The target was an SRPBCC family protein from a Bacteroidota bacterium, with this sequence: MRNLAEETILLPISIKKVYSLLSNLKNYKKLLKKHTKEWKFDGDVCSFIYDGSTFTQLKMYENKLNEKIVVGTFGNNSVDFDMELLFFDLGKEGTNFKMIIKADMNPIMASMASSAMEELQKHFIQGLKKELGLPSEEEKK

The starting nanobody, numbered sequentially rather than by an antibody scheme, was: QVQLVESGGGLVQAEGSLRLSCLVSGDVPNIYRMGWYRQAPGKQREFVARIDNNDDTDYADSVRGRFTISKDNSKKTLYLQMGSLQPEDTAVYYCRLHSDDSYWGQGTQVTVSS

Backbone model:
Amino acid sequence: MRNLAEETILLPISIKKVYSLLSNLKNYKKLLKKHTKEWKFDGDVCSFIYDGSTFTQLKMYENKLNEKIVVGTFGNNSVDFDMELLFFDLGKEGTNFKMIIKADMNPIMASMASSAMEELQKHFIQGLKKELGLPSEEEKK
Amino acid sequence: QVQLVESGGGLVQAEGSLRLSCLVSGDVPNIYRMGWYRQAPGKQREFVARIDNNDDTDYADSVRGRFTISKDNSKKTLYLQMGSLQPEDTAVYYCRLHSDDSYWGQGTQVTVSS
């Protein structure tokens, strides 16, 4: 499995609030609203159309309180990947949040897919900051 | 030291059946799903079936309705029951554990003759 995209950010928000937001798949619709449509939810599975045409279906496979979340593809997807969300408590400084997108593909395919996964990660993080009431790159313009 | 040992592959006639097994030796922390993948000659490795800790299953469209994934946690064994086999199912089949690290078996050959 290869890391297609990896980002670490400091969020001046308590770890409890950041984790609570991300531990519920229903909140992911809000994070990706500008880039997705046709959301459906069934228990711990969600589905949507990404970027106008790509059907994506995700399931939360691991959920460790204030520590780690694993969300990965479920069913038939164009790309098969896992997202690891890692949370580190910085006390008064907030939360160190790390997001890793992993896929099992050869080096050539991984190189071709990394740009798309980095863009997905960028959209996710921008949405996360907006939902937490923080400045995002879009708001800075 | 974690090892995954596949067995149950072989030569079978079209429309036949096989049952693959994957024995997990050693302790693997934080497994969140397990699965089978296959690689045919000249093709990339592809997903076949997955099962998670809640026993929810997931299949590639090409095998849905013909293959059944299962596990026995007490025996530390993952299974793939393959029915209605066709020549296009010919491949090396690999078992995989999804955890903090990714673990793969060495593979078992399945050959389906017409």
């Amino acid at each position: 499995m290869r890391n297609l995209a990896e980002e670490t950010i400091l969020l001046p928000i308590s770890i409890k609030k950041v984790y609570s937001l991300l531990s519920n798949l229903k909140n992911y619709k809000k994070l990706l609203k500008k880039h997705t449509k046709e959301w459906k939810f069934d228990g711990d599975v969600c589905s949507f159309i990404y970027d106008g045409s790509t059907f994506t279906q995700l399931k939360m496979y691991e959920n460790k309180l204030n520590e780690k979340i694993v969300v990965g593809t479920f069913g038939n997807n164009s790309v098969d990947f896992d997202m690891e969300l890692l949370f580190f408590d910085l006390g008064k400084e907030g939360t160190n949040f790390k997001m890793i997108i992993k896929a099992d593909m050869n080096p050539i395919m991984a190189s071709m897919a990394s740009s798309a996964m980095e863009e997905l990660q960028k959209h996710f993080i921008q949405g996360l900051k907006k939902e937490l009431g923080l400045p995002s790159e879009e708001e800075k313009k | 030291q974690v090892q995954l040992v596949e067995s149950g592959g072989g030569l079978v006639q079209a429309e036949g059946s096989l049952r693959l097994s994957c024995l997990v030796s050693g302790d693997v922390p934080n497994i969140y799903r397990m699965g089978w993948y296959r690689q045919a000659p000249g093709k990339q490795r592809e997903f076949v079936a997955r099962i998670d800790n809640n026993d929810d299953t997931d299949y590639a469209d090409s095998v849905r309705g013909r293959f059944t994934i299962s596990k026995d946690n007490s025996k530390k064994t993952l299974y793939l029951q393959m029915g209605s086999l066709q020549p296009e199912d010919t491949a090396v089949y690999y078992c995989r554990l999804h955890s903090d690290d990714s673990y793969w078996g060495q593979g078992t050959q399945v050959t389906v003759s017409s």

All structures and binding effects described here were predicted by a model, not measured in a laboratory.

The first design changed Tyr59 to Phe in the nanobody's CDR2, and it ranked about the same as the start. Neither ring made steady contact with the target, so the hydroxyl probably mattered little. The starting sequence remained the working design.

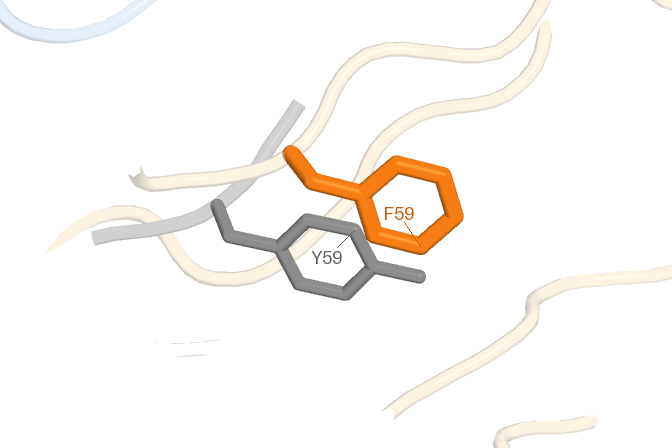
Tyr59 to Phe, with the old side chain gray and the new one orange; target residues, blue elsewhere, are too distant to appear. Throughout, dashed lines are the polar contacts of just the one model drawn; the description keeps to bonds found in a majority of the models.

Changing Asn30 to Ser in CDR1 also left the ranking about level. Asparagine had hydrogen-bonded to target Lys64, whereas serine only grazed target Glu62. Polar contacts came and went elsewhere, perhaps cancelling out, and the substitution was not kept.

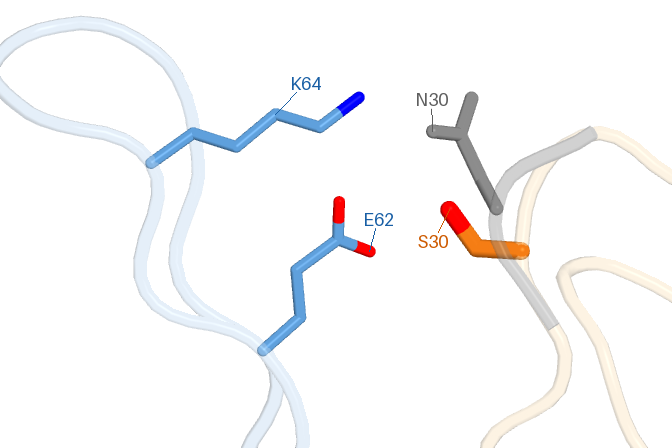
Asn30 to Ser, with target Glu62 and Lys64.

With Asn54 to Leu in CDR2, the nanobody was expected to be a stronger binder. Asparagine had no steady partner, but leucine rested against target Lys59, whose long hydrocarbon stem can suit a nonpolar neighbor. Among other rearrangements, binder Asn53 gained a hydrogen bond to the backbone of target Tyr61. This became the working design.

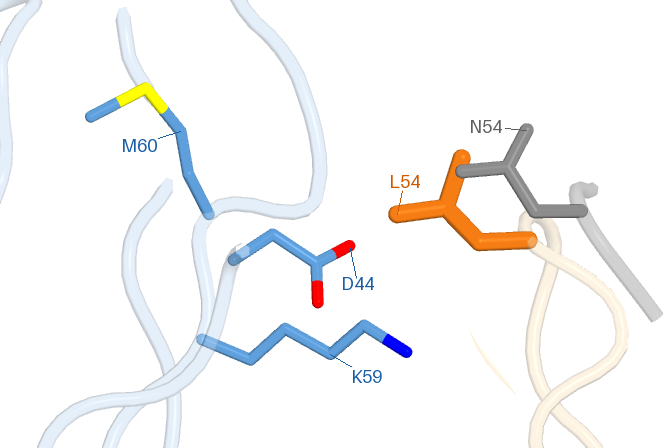
Asn54 to Leu, with target Asp44, Lys59 and Met60.

The next design paired Tyr32 to Trp in CDR1 with Leu54 to Thr, and ranked much like the working design. Tryptophan preserved tyrosine's packing against target Tyr61 and Val70 and its hydrogen bond to Glu62, while extending to Asp82 and Glu84. Threonine hydrogen-bonded to target Lys59 instead of packing against it. Neither substitution was carried forward.

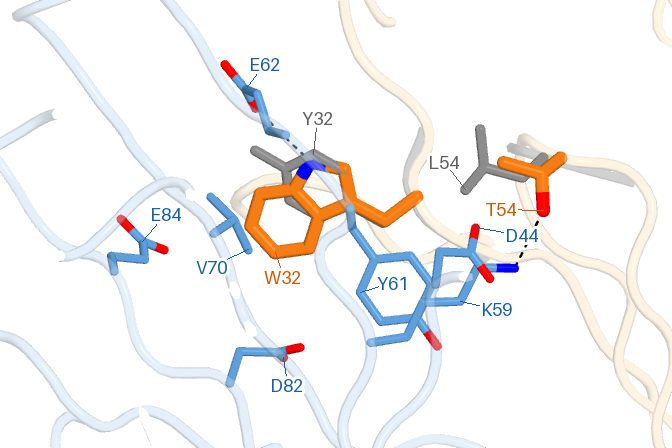
Tyr32 to Trp and Leu54 to Thr, with target Lys59, Tyr61, Glu62 and Val70.

Asn53 to Gly in CDR2 ranked far worse. Asparagine had hydrogen-bonded to the backbone of target Tyr61, and with glycine the model could not reliably place the nanobody. Removing that bond, loosening the loop, or both may have been responsible.

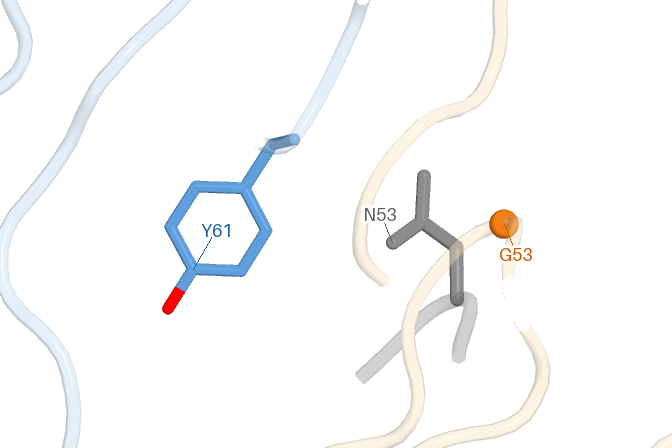
Asn53 to Gly, with target Tyr61.

Asn30 to Leu, Asp56 to Gly and His98 to Arg, one in each CDR, together ranked better. Leucine settled against target Glu62, which asparagine had only brushed. Glycine gave up a salt bridge to target Lys59 and contact with Phe74, but removed a negative charge near target Asp44. Histidine had hydrogen-bonded to target Asp82; arginine formed salt bridges with Asp80 and Asp82, a natural match for that acidic patch. Binder Leu54 meanwhile moved from target Lys59 to Asp44. All three substitutions entered the working design.

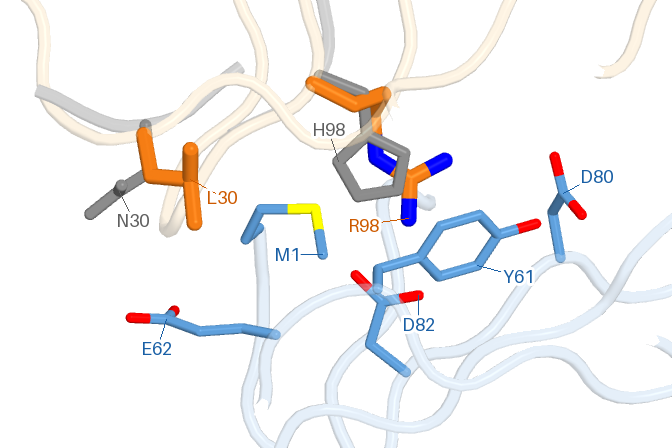
His98 to Arg and Asn30 to Leu, with target Met1, Glu62, Asp80 and Asp82.

Reverting Leu30 to Asn alone was expected to give a weaker binder. Asparagine merely skimmed target Glu62 and Lys68, and binder Leu54 lost contact with target Asp44. This isolated a contribution from Leu30, probably through its packing against the target glutamate, and leucine stayed.

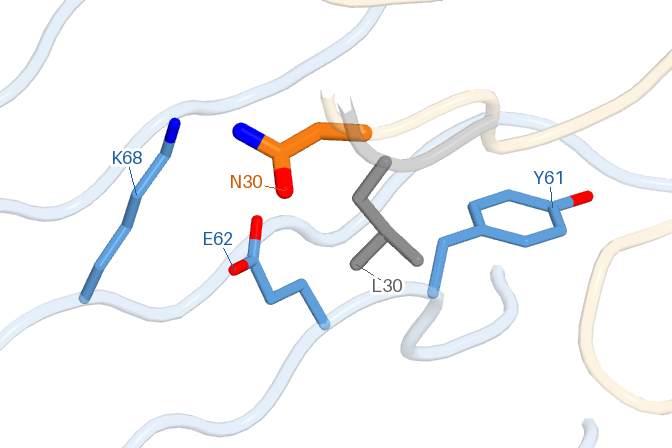
Leu30 to Asn, with target Tyr61, Glu62 and Lys68.

A design combining Leu30 to Asn, Arg33 to Lys and Arg98 to Asn ranked far worse. Lysine in CDR1 still met target Tyr61 and the acidic patch, but the packing at position 30 and the salt bridges from position 98 disappeared. The nanobody shifted, and its Asp100 lost a salt bridge to target Lys68. No single substitution could be assigned the whole drop.

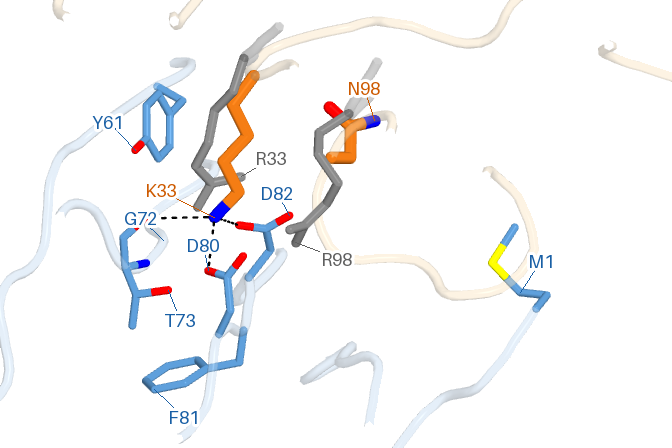
Arg33 to Lys and Arg98 to Asn, with target Tyr61, Thr73, Asp80 and Asp82.

On its own, Arg33 to Leu was expected to make a far weaker binder. Arginine had lain against target Tyr61 while forming a salt bridge with Asp82. Leucine offered neither the charge nor the reach, which may explain why no dependable complex emerged.

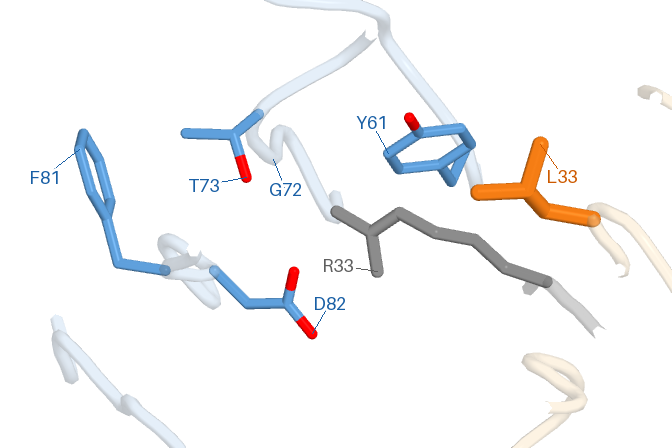
Arg33 to Leu, with target Tyr61, Thr73 and Asp82.

Leu30 to Met with Leu54 to Asn ranked far worse too. Methionine still leaned on target Glu62, and asparagine replaced leucine's packing against target Asp44 with a hydrogen bond. Binder Asp100 lost its salt bridge to target Lys68, though it also escaped the like charge of Glu62. The direction fitted the earlier gain from Leu54, but the contacts did not clearly explain the size.

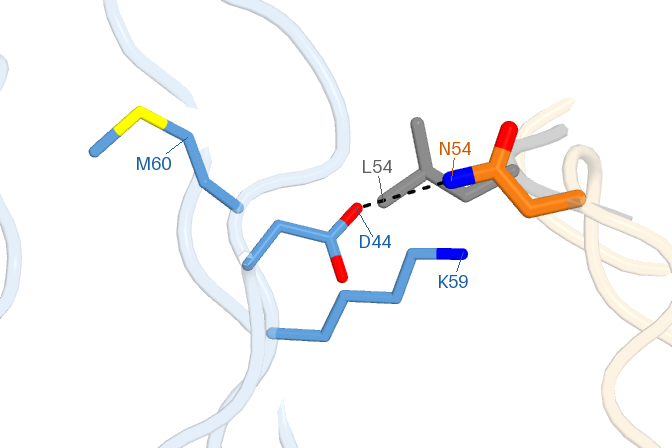
Leu54 to Asn, with target Asp44, Lys59 and Met60.

Then came Asp58 to Gln in CDR2 and Arg96 to Asn in CDR3, a design expected to be a stronger binder. Aspartate had hardly reached target Gly75 and Asn76, whereas the longer, neutral glutamine lay against Phe74 and Gly75 and hydrogen-bonded to the Gly75 backbone. Asparagine surrendered arginine's salt bridge to target Asp104. Glutamine's contacts offered a plausible explanation, although neither substitution was tested alone. Both joined the working design.

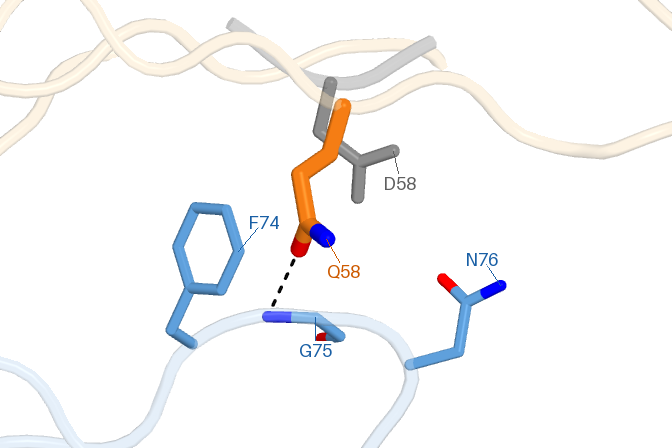
Asp58 to Gln, with target Phe74, Gly75 and Asn76.

Against that design, the combination of Tyr32 to Val, Leu54 to Trp and Tyr59 to Asp ranked far worse. The small valine lost tyrosine's contacts with target Tyr61, Glu62 and Val70. Tryptophan left target Asp44 and Lys59 and only grazed Tyr61, while binder position 59 still had no steady partner. Lost packing seemed the likely cause.

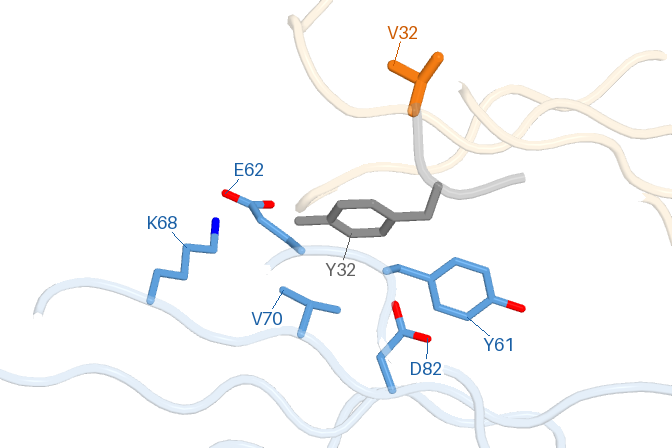
Tyr32 to Val, with target Tyr61, Glu62 and Val70.

In CDR3, Ser99 to Arg with Asp100 to Asn was expected to yield a much weaker binder. Serine had made little contact, but aspartate had formed a salt bridge with target Lys68, despite the nearby Glu62 and Glu84. The model found no convincing placement, so lost charge pairing and added bulk both remained possible reasons.

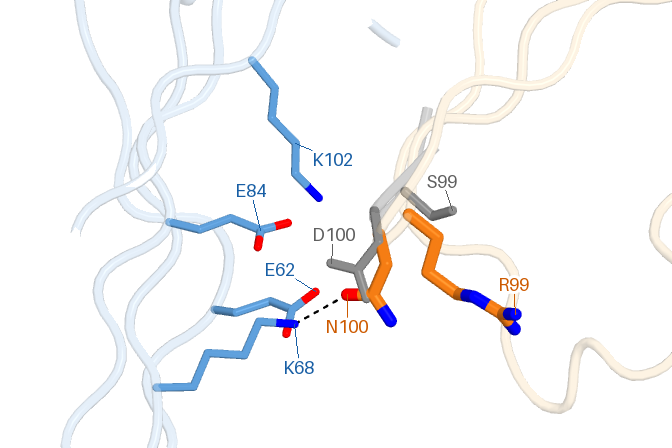
Ser99 to Arg and Asp100 to Asn, with target Glu62, Lys68, Glu84 and Lys102.

The design carrying Asn53 to Lys ranked far worse. Lysine exchanged the hydrogen bond to the backbone of target Tyr61 for a salt bridge with Glu62. The nanobody moved, and that glutamate lost its packing with binder Leu30 and its hydrogen bond with binder Tyr32. The new pairing apparently cost more than it supplied.

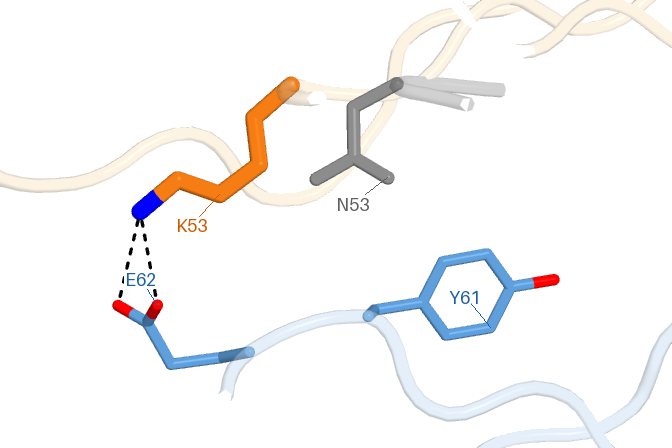
Asn53 to Lys, with target Tyr61 and Glu62.

A much weaker binder was also expected from Tyr32 to Arg with Gly56 to Glu. Arginine stayed against target Tyr61 and Val70 and formed a salt bridge with Glu62, while the new glutamate paired with target Lys59. However, arginine sat near the positive target Lys68, and binder Asp52 and Gln58 lost some packing, which may have outweighed those gains.

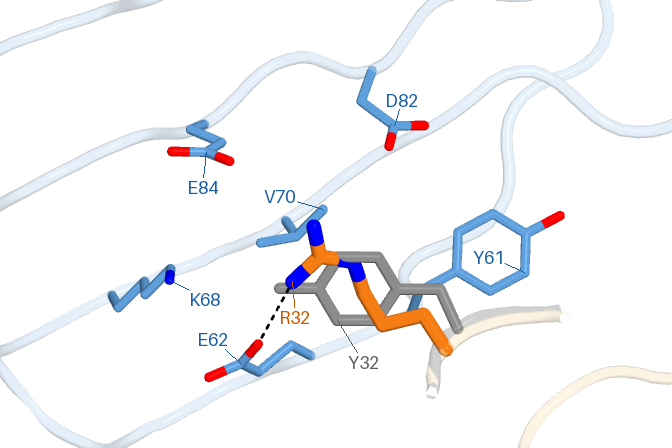
Tyr32 to Arg, with target Tyr61, Glu62, Lys68 and Val70.

Asn53 to Glu together with Gly56 to Trp ranked far worse, and the model could not settle on a complex. The pair removed the asparagine that bonded to the target backbone and put a bulky ring where glycine had brushed target Lys59. Either could have contributed.

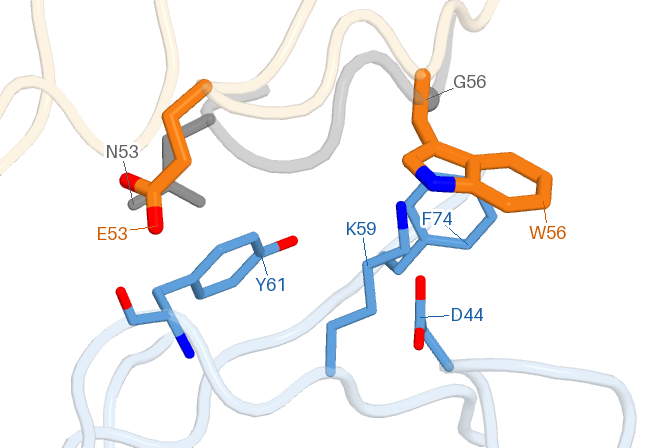
Asn53 to Glu and Gly56 to Trp, laid onto the earlier design's pose, with target Asp44, Lys59, Tyr61 and Phe74.

Arg33 to Leu was tried again in the updated working design, and again ranked far worse. Here arginine had touched target Tyr61 and paired with Asp80 as well as Asp82. With leucine no reliable placement was found, suggesting that binder Arg98 could not make up for the loss.

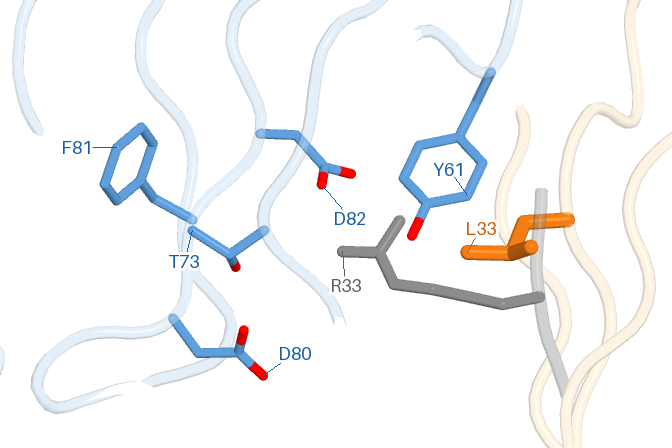
Arg33 to Leu, with target Tyr61, Asp80 and Asp82.

The best design therefore carried Asn30 to Leu, Asn54 to Leu, Asp56 to Gly, Asp58 to Gln, Arg96 to Asn and His98 to Arg. It ranked far better than the start, and its interface was predicted with confidence.

Its sequence was: QVQLVESGGGLVQAEGSLRLSCLVSGDVPLIYRMGWYRQAPGKQREFVARIDNLDGTQYADSVRGRFTISKDNSKKTLYLQMGSLQPEDTAVYYCNLRSDDSYWGQGTQVTVSS

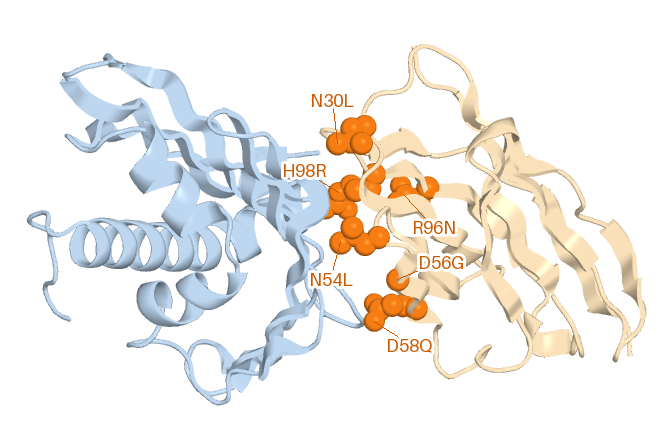
The whole final complex, with the target pale blue, the binder pale orange and side chains that differ from the start as orange spheres.

Overall, the predictions favored a binder gathered around target Tyr61, with an aromatic ring at binder position 32, Asn53 bonding to the target backbone, and Arg33 reaching target Asp80 and Asp82. They preferred leucine to asparagine at binder positions 30 and 54, where it packed against charged target side chains. Binder Arg98 at the acidic patch, Gln58 against target Phe74 and Gly75, and a small Gly56 also belonged to the favored arrangement, as did Asp100 facing target Lys68, though these were tested only in combinations. The predictions argued against replacing binder Asn53 or putting leucine in place of Arg33 and, less directly, against a small or positive residue at position 32. New salt bridges were no guarantee of a better ranking when existing packing and hydrogen bonds were lost along the way.